User: What chemical problem does this site on a bacterial DUF2383 domain-containing protein pose for a binder?

Model: The site is mostly helical, with flat glycine and alanine patches among aromatic and charged side chains, so a binder must match both an uneven shape and mixed chemistry. All structures and binding changes here are computed predictions, not measurements.

User: Here is the target: MIATDPTIDICNELLRGEVSAVETYTQAIEAFDDNRVDLELERIRGNHQQNVYELQKLAAELGAEPSTGSGVWGGFVQALEGAATLFGESPALRILQAGESHGISQYENALANEDVTPEFKTLIRKTLLPHLSTHLIELQQRRDRVN

The starting 68-residue minibinder, our first reference, is: SEGKKKMKEIIDKAQKKVKENKEKGKPPEASKKVVKEAVDEGLDVLENVPNDEFPEVMFLLFILIILF

With binder mutation Phe54Trp, does it become less sticky toward the target?

Model: No, it is predicted to be about equally sticky. Phe54, on the binder's third helix, lies against target Trp73, Phe76, Ala98 and His102. Tryptophan keeps the aromatic partners but loses Ala98, so the larger ring seems to add nothing.

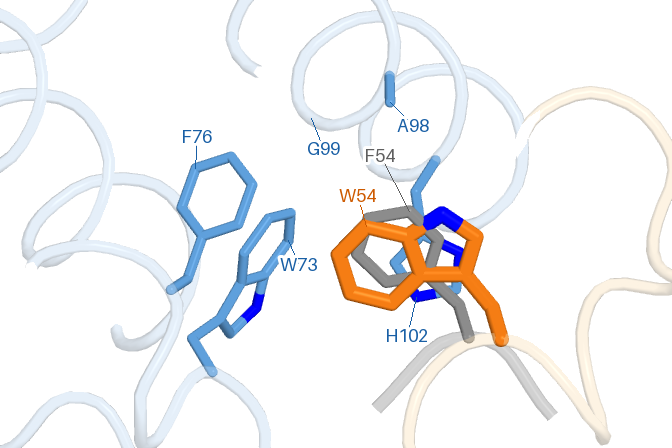
Phe54Trp near Trp73, Phe76 and His102, with the old side chain gray, the new one orange and target residues blue. Throughout, dashed lines are the polar contacts of just the one model drawn; only those that persist from model to model count as bonds in the text.

User: Does Leu43Gln enhance binding?

Model: No, predicted binding drops sharply. Leu43, on the second helix, nestles against target Pro91, Arg94 and Ile95. The variant has no reliable placement, perhaps because a polar amide suits that greasy patch poorly.

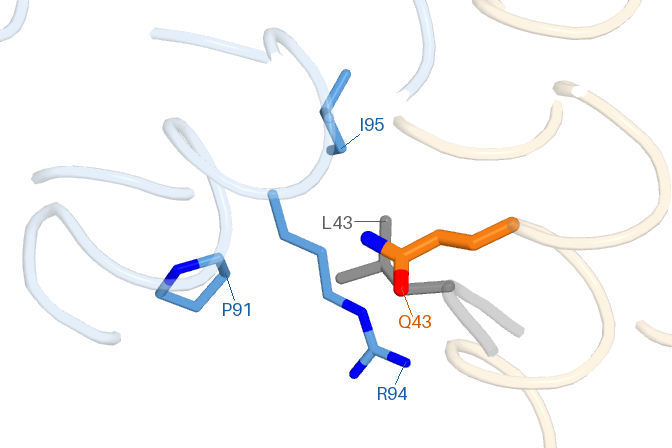
Leu43Gln with target Pro91, Arg94 and Ile95.

User: Predict the consequence of Val35Thr/Leu46Phe for target engagement.

Model: Probably much weaker engagement. In the second helix, Val35 touches target Phe87 and Leu46 touches Ala98. Added polarity or added bulk could be responsible, but no dependable complex emerges to tell them apart.

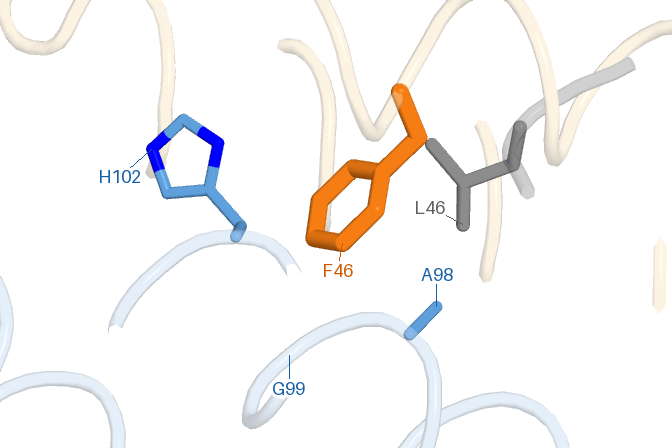
Leu46Phe with target Ala98, Gly99 and His102.

User: Say whether Glu47Arg/Met58Pro raises binding.

Model: It doesn't; it greatly lowers predicted binding, leaving the pose uncertain. Glu47 forms a salt bridge with target Arg94, and Met58 rests on target Phe76. Arginine could repel Arg94, while proline could disrupt the third helix.

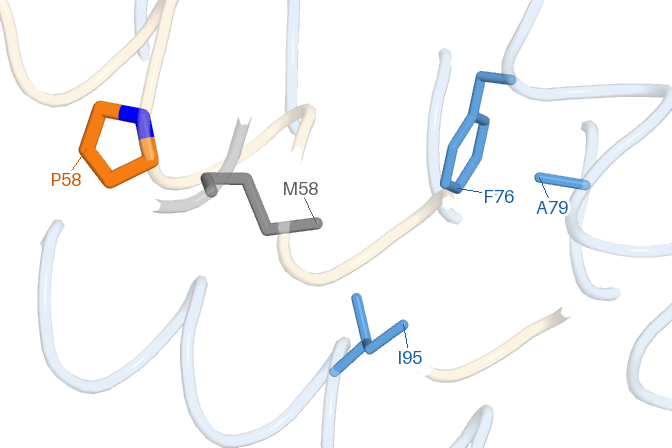
Met58Pro with target Phe76, Ala79 and Ile95.

User: Does Met58Ile/Phe62Ile make the binder less sticky?

Model: Yes, it is predicted to be less sticky. Ile58 retains target Phe76 and adds Gly75. Ile62 keeps phenylalanine's contacts with target Gly75 and Ala79 but loses Gln78. Branching near the backbone may fit awkwardly, though neither mutation is isolated.

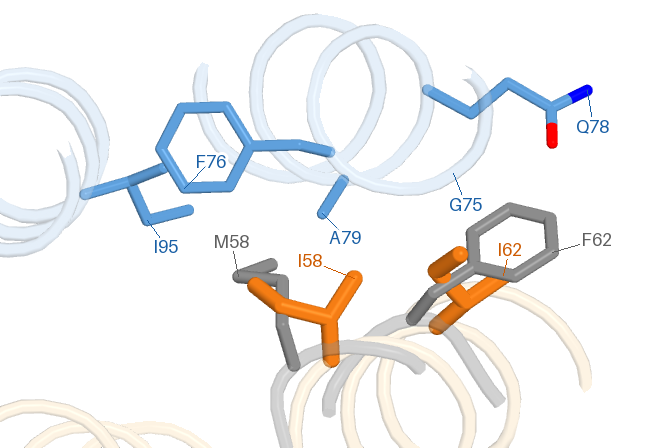
Met58Ile/Phe62Ile with target Gly75, Phe76, Gln78 and Ala79.

User: Does Glu47Met enhance binding?

Model: No, it strongly reduces modelled binding. Methionine trades the Arg94 salt bridge for contact with target Ala98, and binder Leu43 loses target Pro91. Nonpolar packing apparently cannot replace the charge pair.

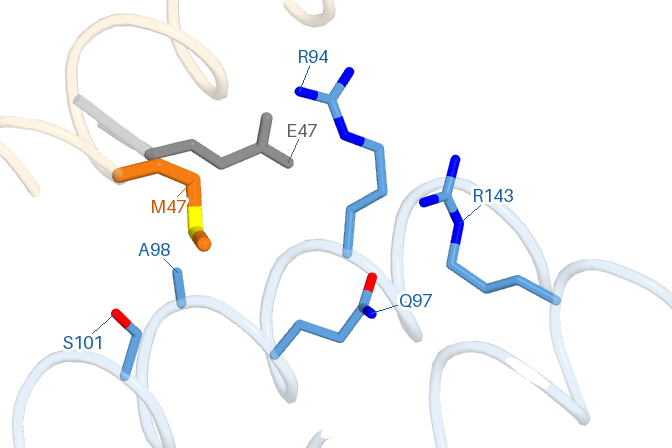
Glu47Met with target Arg94 and Ala98.

User: What would Ile65Arg do to engagement?

Model: Probably weaken it greatly. Ile65, late in the third helix, covers target Ala79 and Gly82. The variant cannot be placed with confidence, plausibly because that flat patch offers a long, charged side chain no partner.

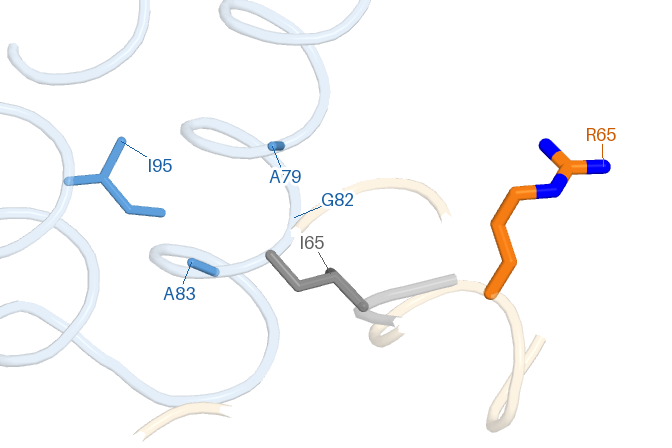
Ile65Arg laid onto the reference pose, with target Ala79, Gly82 and Ala83.

User: Say whether Glu47Asp raises binding.

Model: It doesn't; it lowers predicted binding. Aspartate still pairs with target Arg94, but binder Lys32 loses target Phe87. The shorter acid may shift the helix, suggesting that reach matters alongside charge.

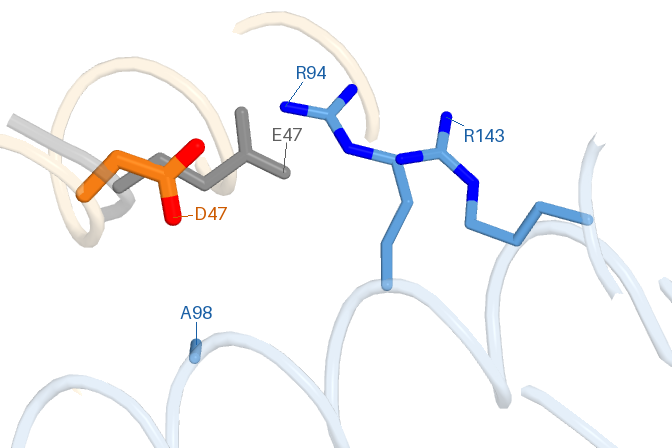
Glu47Asp with target Arg94, Ala98 and Arg143.

User: With Leu43Ile/Phe54His, does the binder become less sticky?

Model: Yes, much less sticky by prediction, with no trustworthy pose. Isoleucine reshapes the side chain facing target Pro91 and Ile95, and histidine brings polarity toward target Trp73 and Phe76. Either could be the cause.

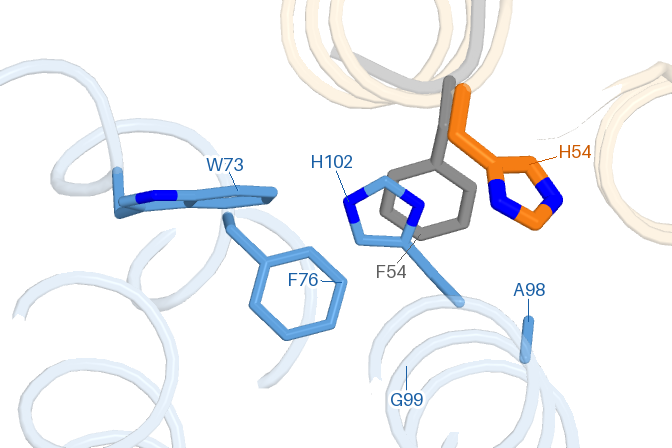
Phe54His laid onto the reference pose, with target Trp73, Phe76 and His102.

User: Does Phe62Asp enhance binding?

Model: No, predicted binding is essentially unaltered. Aspartate loses target Gln78, keeps Gly75 and Ala79, and hydrogen-bonds to the Ala79 backbone. The ring appears dispensable.

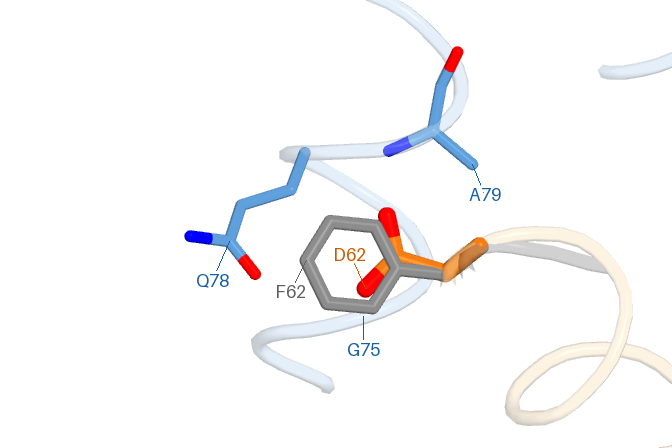
Phe62Asp with target Gly75, Gln78 and Ala79.

User: Predict the consequence of Phe62Ala.

Model: Probably stronger engagement, and this design becomes the reference. Alanine keeps target Gly75 and Ala79 while losing Gln78. Binder Pro55 gains target Val72, and binder Met58 gains target Ile95. A small nonpolar group may let the helix settle closer.

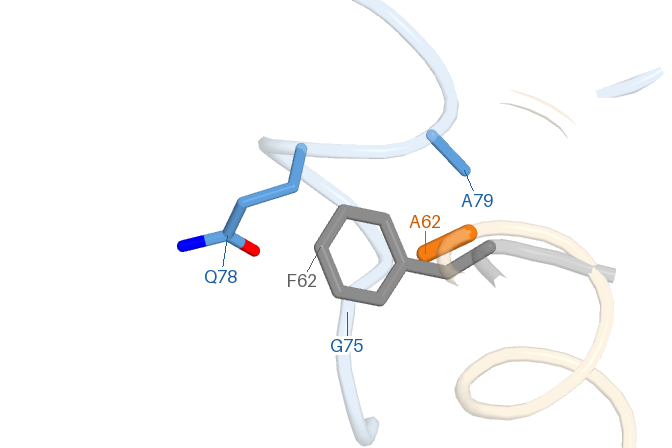
Phe62Ala with target Gly75, Gln78 and Ala79.

User: Does adding Glu47Gln/Pro55Tyr raise binding?

Model: It doesn't; predicted binding falls steeply. Pro55 touches target Val72 and Trp73, whereas tyrosine leaves Val72 and hydrogen-bonds to target Trp73, His102 and Gln106. Neutral Gln47 only grazes Arg94. The lost salt bridge is a likely cost, given Glu47Met, but tyrosine may contribute.

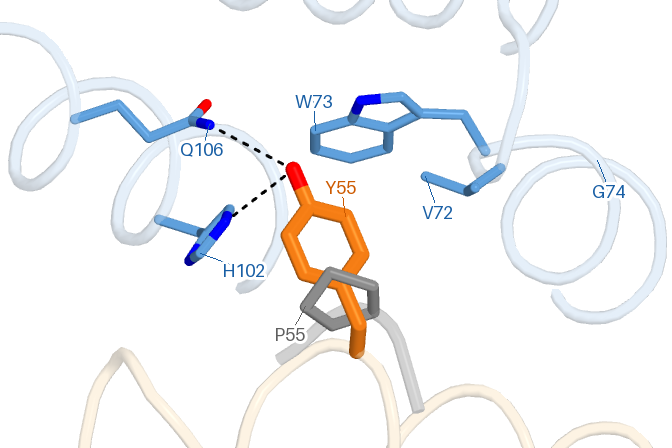
Pro55Tyr with target Val72, Trp73, His102 and Gln106.

User: Does Ile65Leu/Phe68Leu make the binder less sticky?

Model: No, it is predicted to become stickier, making this the reference, with Ala62 retained. Leu65 keeps isoleucine's contacts with target Ala79, Gly82 and Ala83 and also reaches Phe87. Binder Leu61 gains target Ala79, while binder Lys32 and Asn51 hydrogen-bond to the target's Leu86 backbone and Ser105, respectively. Neither residue at terminal position 68 makes lasting contact, which points toward Leu65 without isolating it.

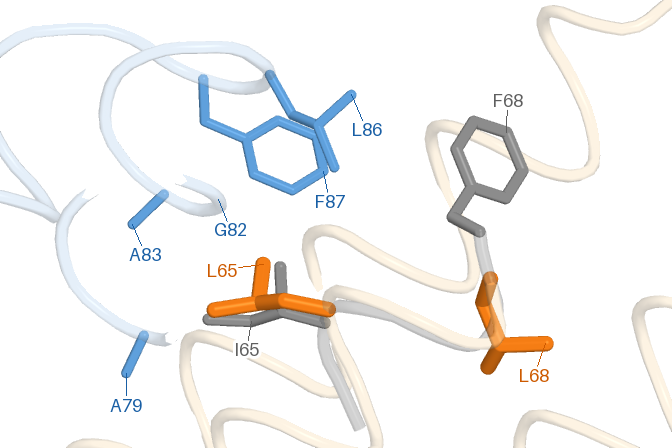
Ile65Leu/Phe68Leu with target Ala79, Gly82, Ala83 and Phe87.

User: Does Leu65Trp enhance binding?

Model: No, it greatly reduces computed binding. Tryptophan keeps leucine's partners, adds target Leu86 and hydrogen-bonds to the Gln78 backbone, yet binder Leu61 loses Ala79. The bulky ring may prop the helices apart despite touching more.

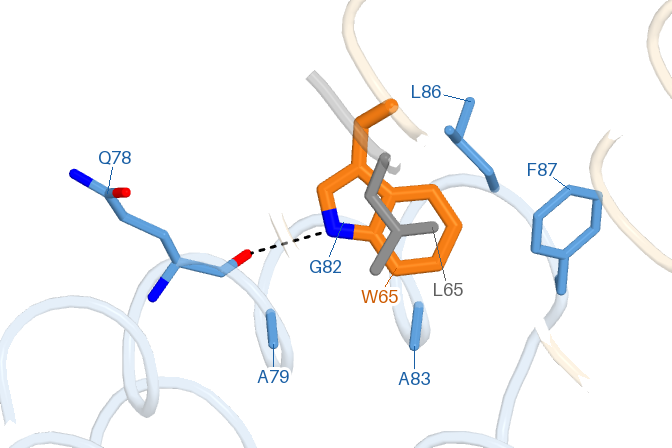
Leu65Trp with target Gln78, Gly82, Leu86 and Phe87.

User: What does Leu43Gln do to engagement in the current reference?

Model: Probably weakens it greatly again. The binder adopts a different pose, with glutamine leaving target Pro91 and Ile95, touching Ala98 and hydrogen-bonding to Arg94 and Ser101. Those bonds seem a poor exchange for leucine's packing.

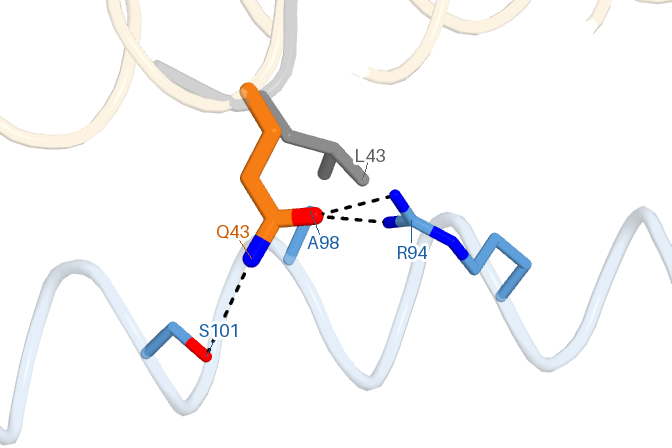
Leu43Gln with target Arg94, Ala98 and Ser101, the old binder laid onto the new pose.

User: Say whether Ala62Val raises binding.

Model: It doesn't; predicted binding is about flat, so alanine stays. Both residues touch target Gly75, Gln78 and Ala79 in this background, although binder Leu61 loses Ala79. There seems to be room for valine, but no benefit.

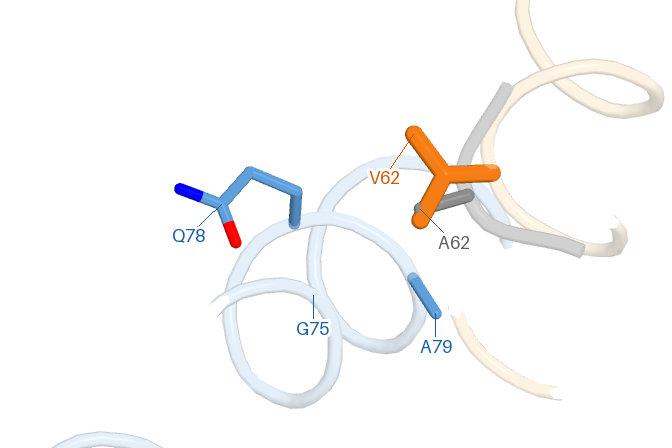
Ala62Val with target Gly75, Gln78 and Ala79.

User: With Ala62Val/Leu65Val, does the binder become less sticky?

Model: Yes, far less sticky in the prediction. Val65 retains only target Gly82, giving up Ala79, Ala83 and Phe87, while Val62 loses Gln78. Since Ala62Val alone is about neutral, the loss points to Val65, probably too short to cover its patch.

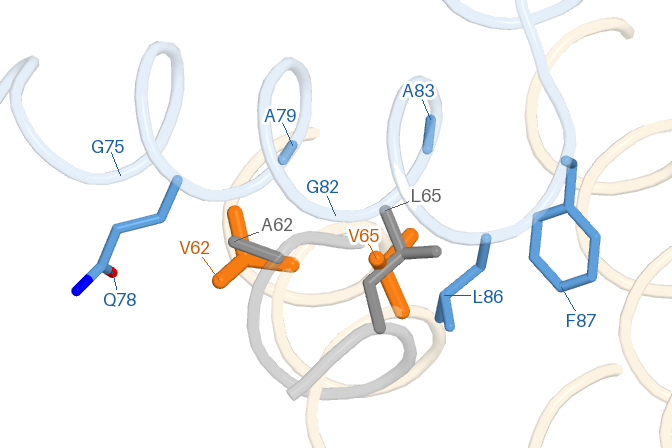
Ala62Val/Leu65Val with target Ala79, Gly82, Ala83 and Phe87.

User: Does Pro55Leu/Met58Ala enhance binding?

Model: Yes, it enhances predicted binding and becomes the reference. Leu55 touches target Val72 and Trp73, where this reference's proline reaches only Val72. Ala58 keeps target Phe76 but loses Ile95. Binder Phe54 gains Phe76 and binder Phe59 gains Gly75, although Asn51 loses its bond to target Ser105. Replacing proline may steady the helix, and alanine may allow a closer approach, but their effects are not separated.

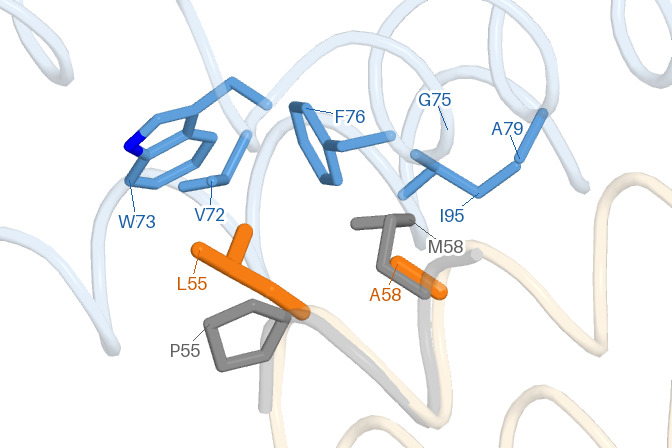
Pro55Leu/Met58Ala with target Val72, Trp73, Phe76 and Ile95.

User: Which design is best overall?

Model: The one carrying Pro55Leu/Met58Ala/Phe62Ala/Ile65Leu/Phe68Leu. It is predicted to bind far better than the start, with a confidently modelled interface in which Leu68 now touches target Leu86.

Its sequence is: SEGKKKMKEIIDKAQKKVKENKEKGKPPEASKKVVKEAVDEGLDVLENVPNDEFLEVAFLLAILLILL

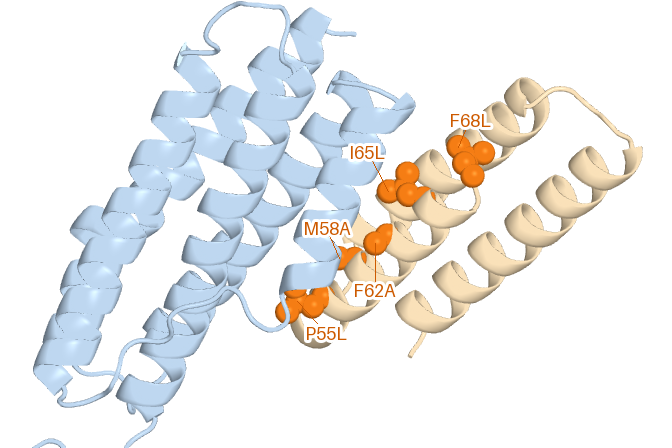
The final complex, with the target pale blue, the binder pale orange and side chains that differ from the start as orange spheres.

User: What does this target want from a binder?

Model: On the binder's second helix, the predictions favor Leu43 against target Pro91 and Ile95, and Glu47 paired with target Arg94. Binder Asp40 and Asp44 also bridge to that arginine, though they are never varied.

On the third helix, they favor an aromatic residue at 54 beside target Trp73 and Phe76, a small one at 62 over Gly75 and Ala79, and a midsized aliphatic one, such as leucine, at 65 across Gly82, Ala83 and Phe87. Leu55 and Ala58 are supported as a pair.

They argue against glutamine at 43, shortening or neutralizing the acid at 47, and charged, oversized or undersized side chains at 65. Extra contacts and hydrogen bonds bring no predicted gain when they come at the expense of the surrounding fit.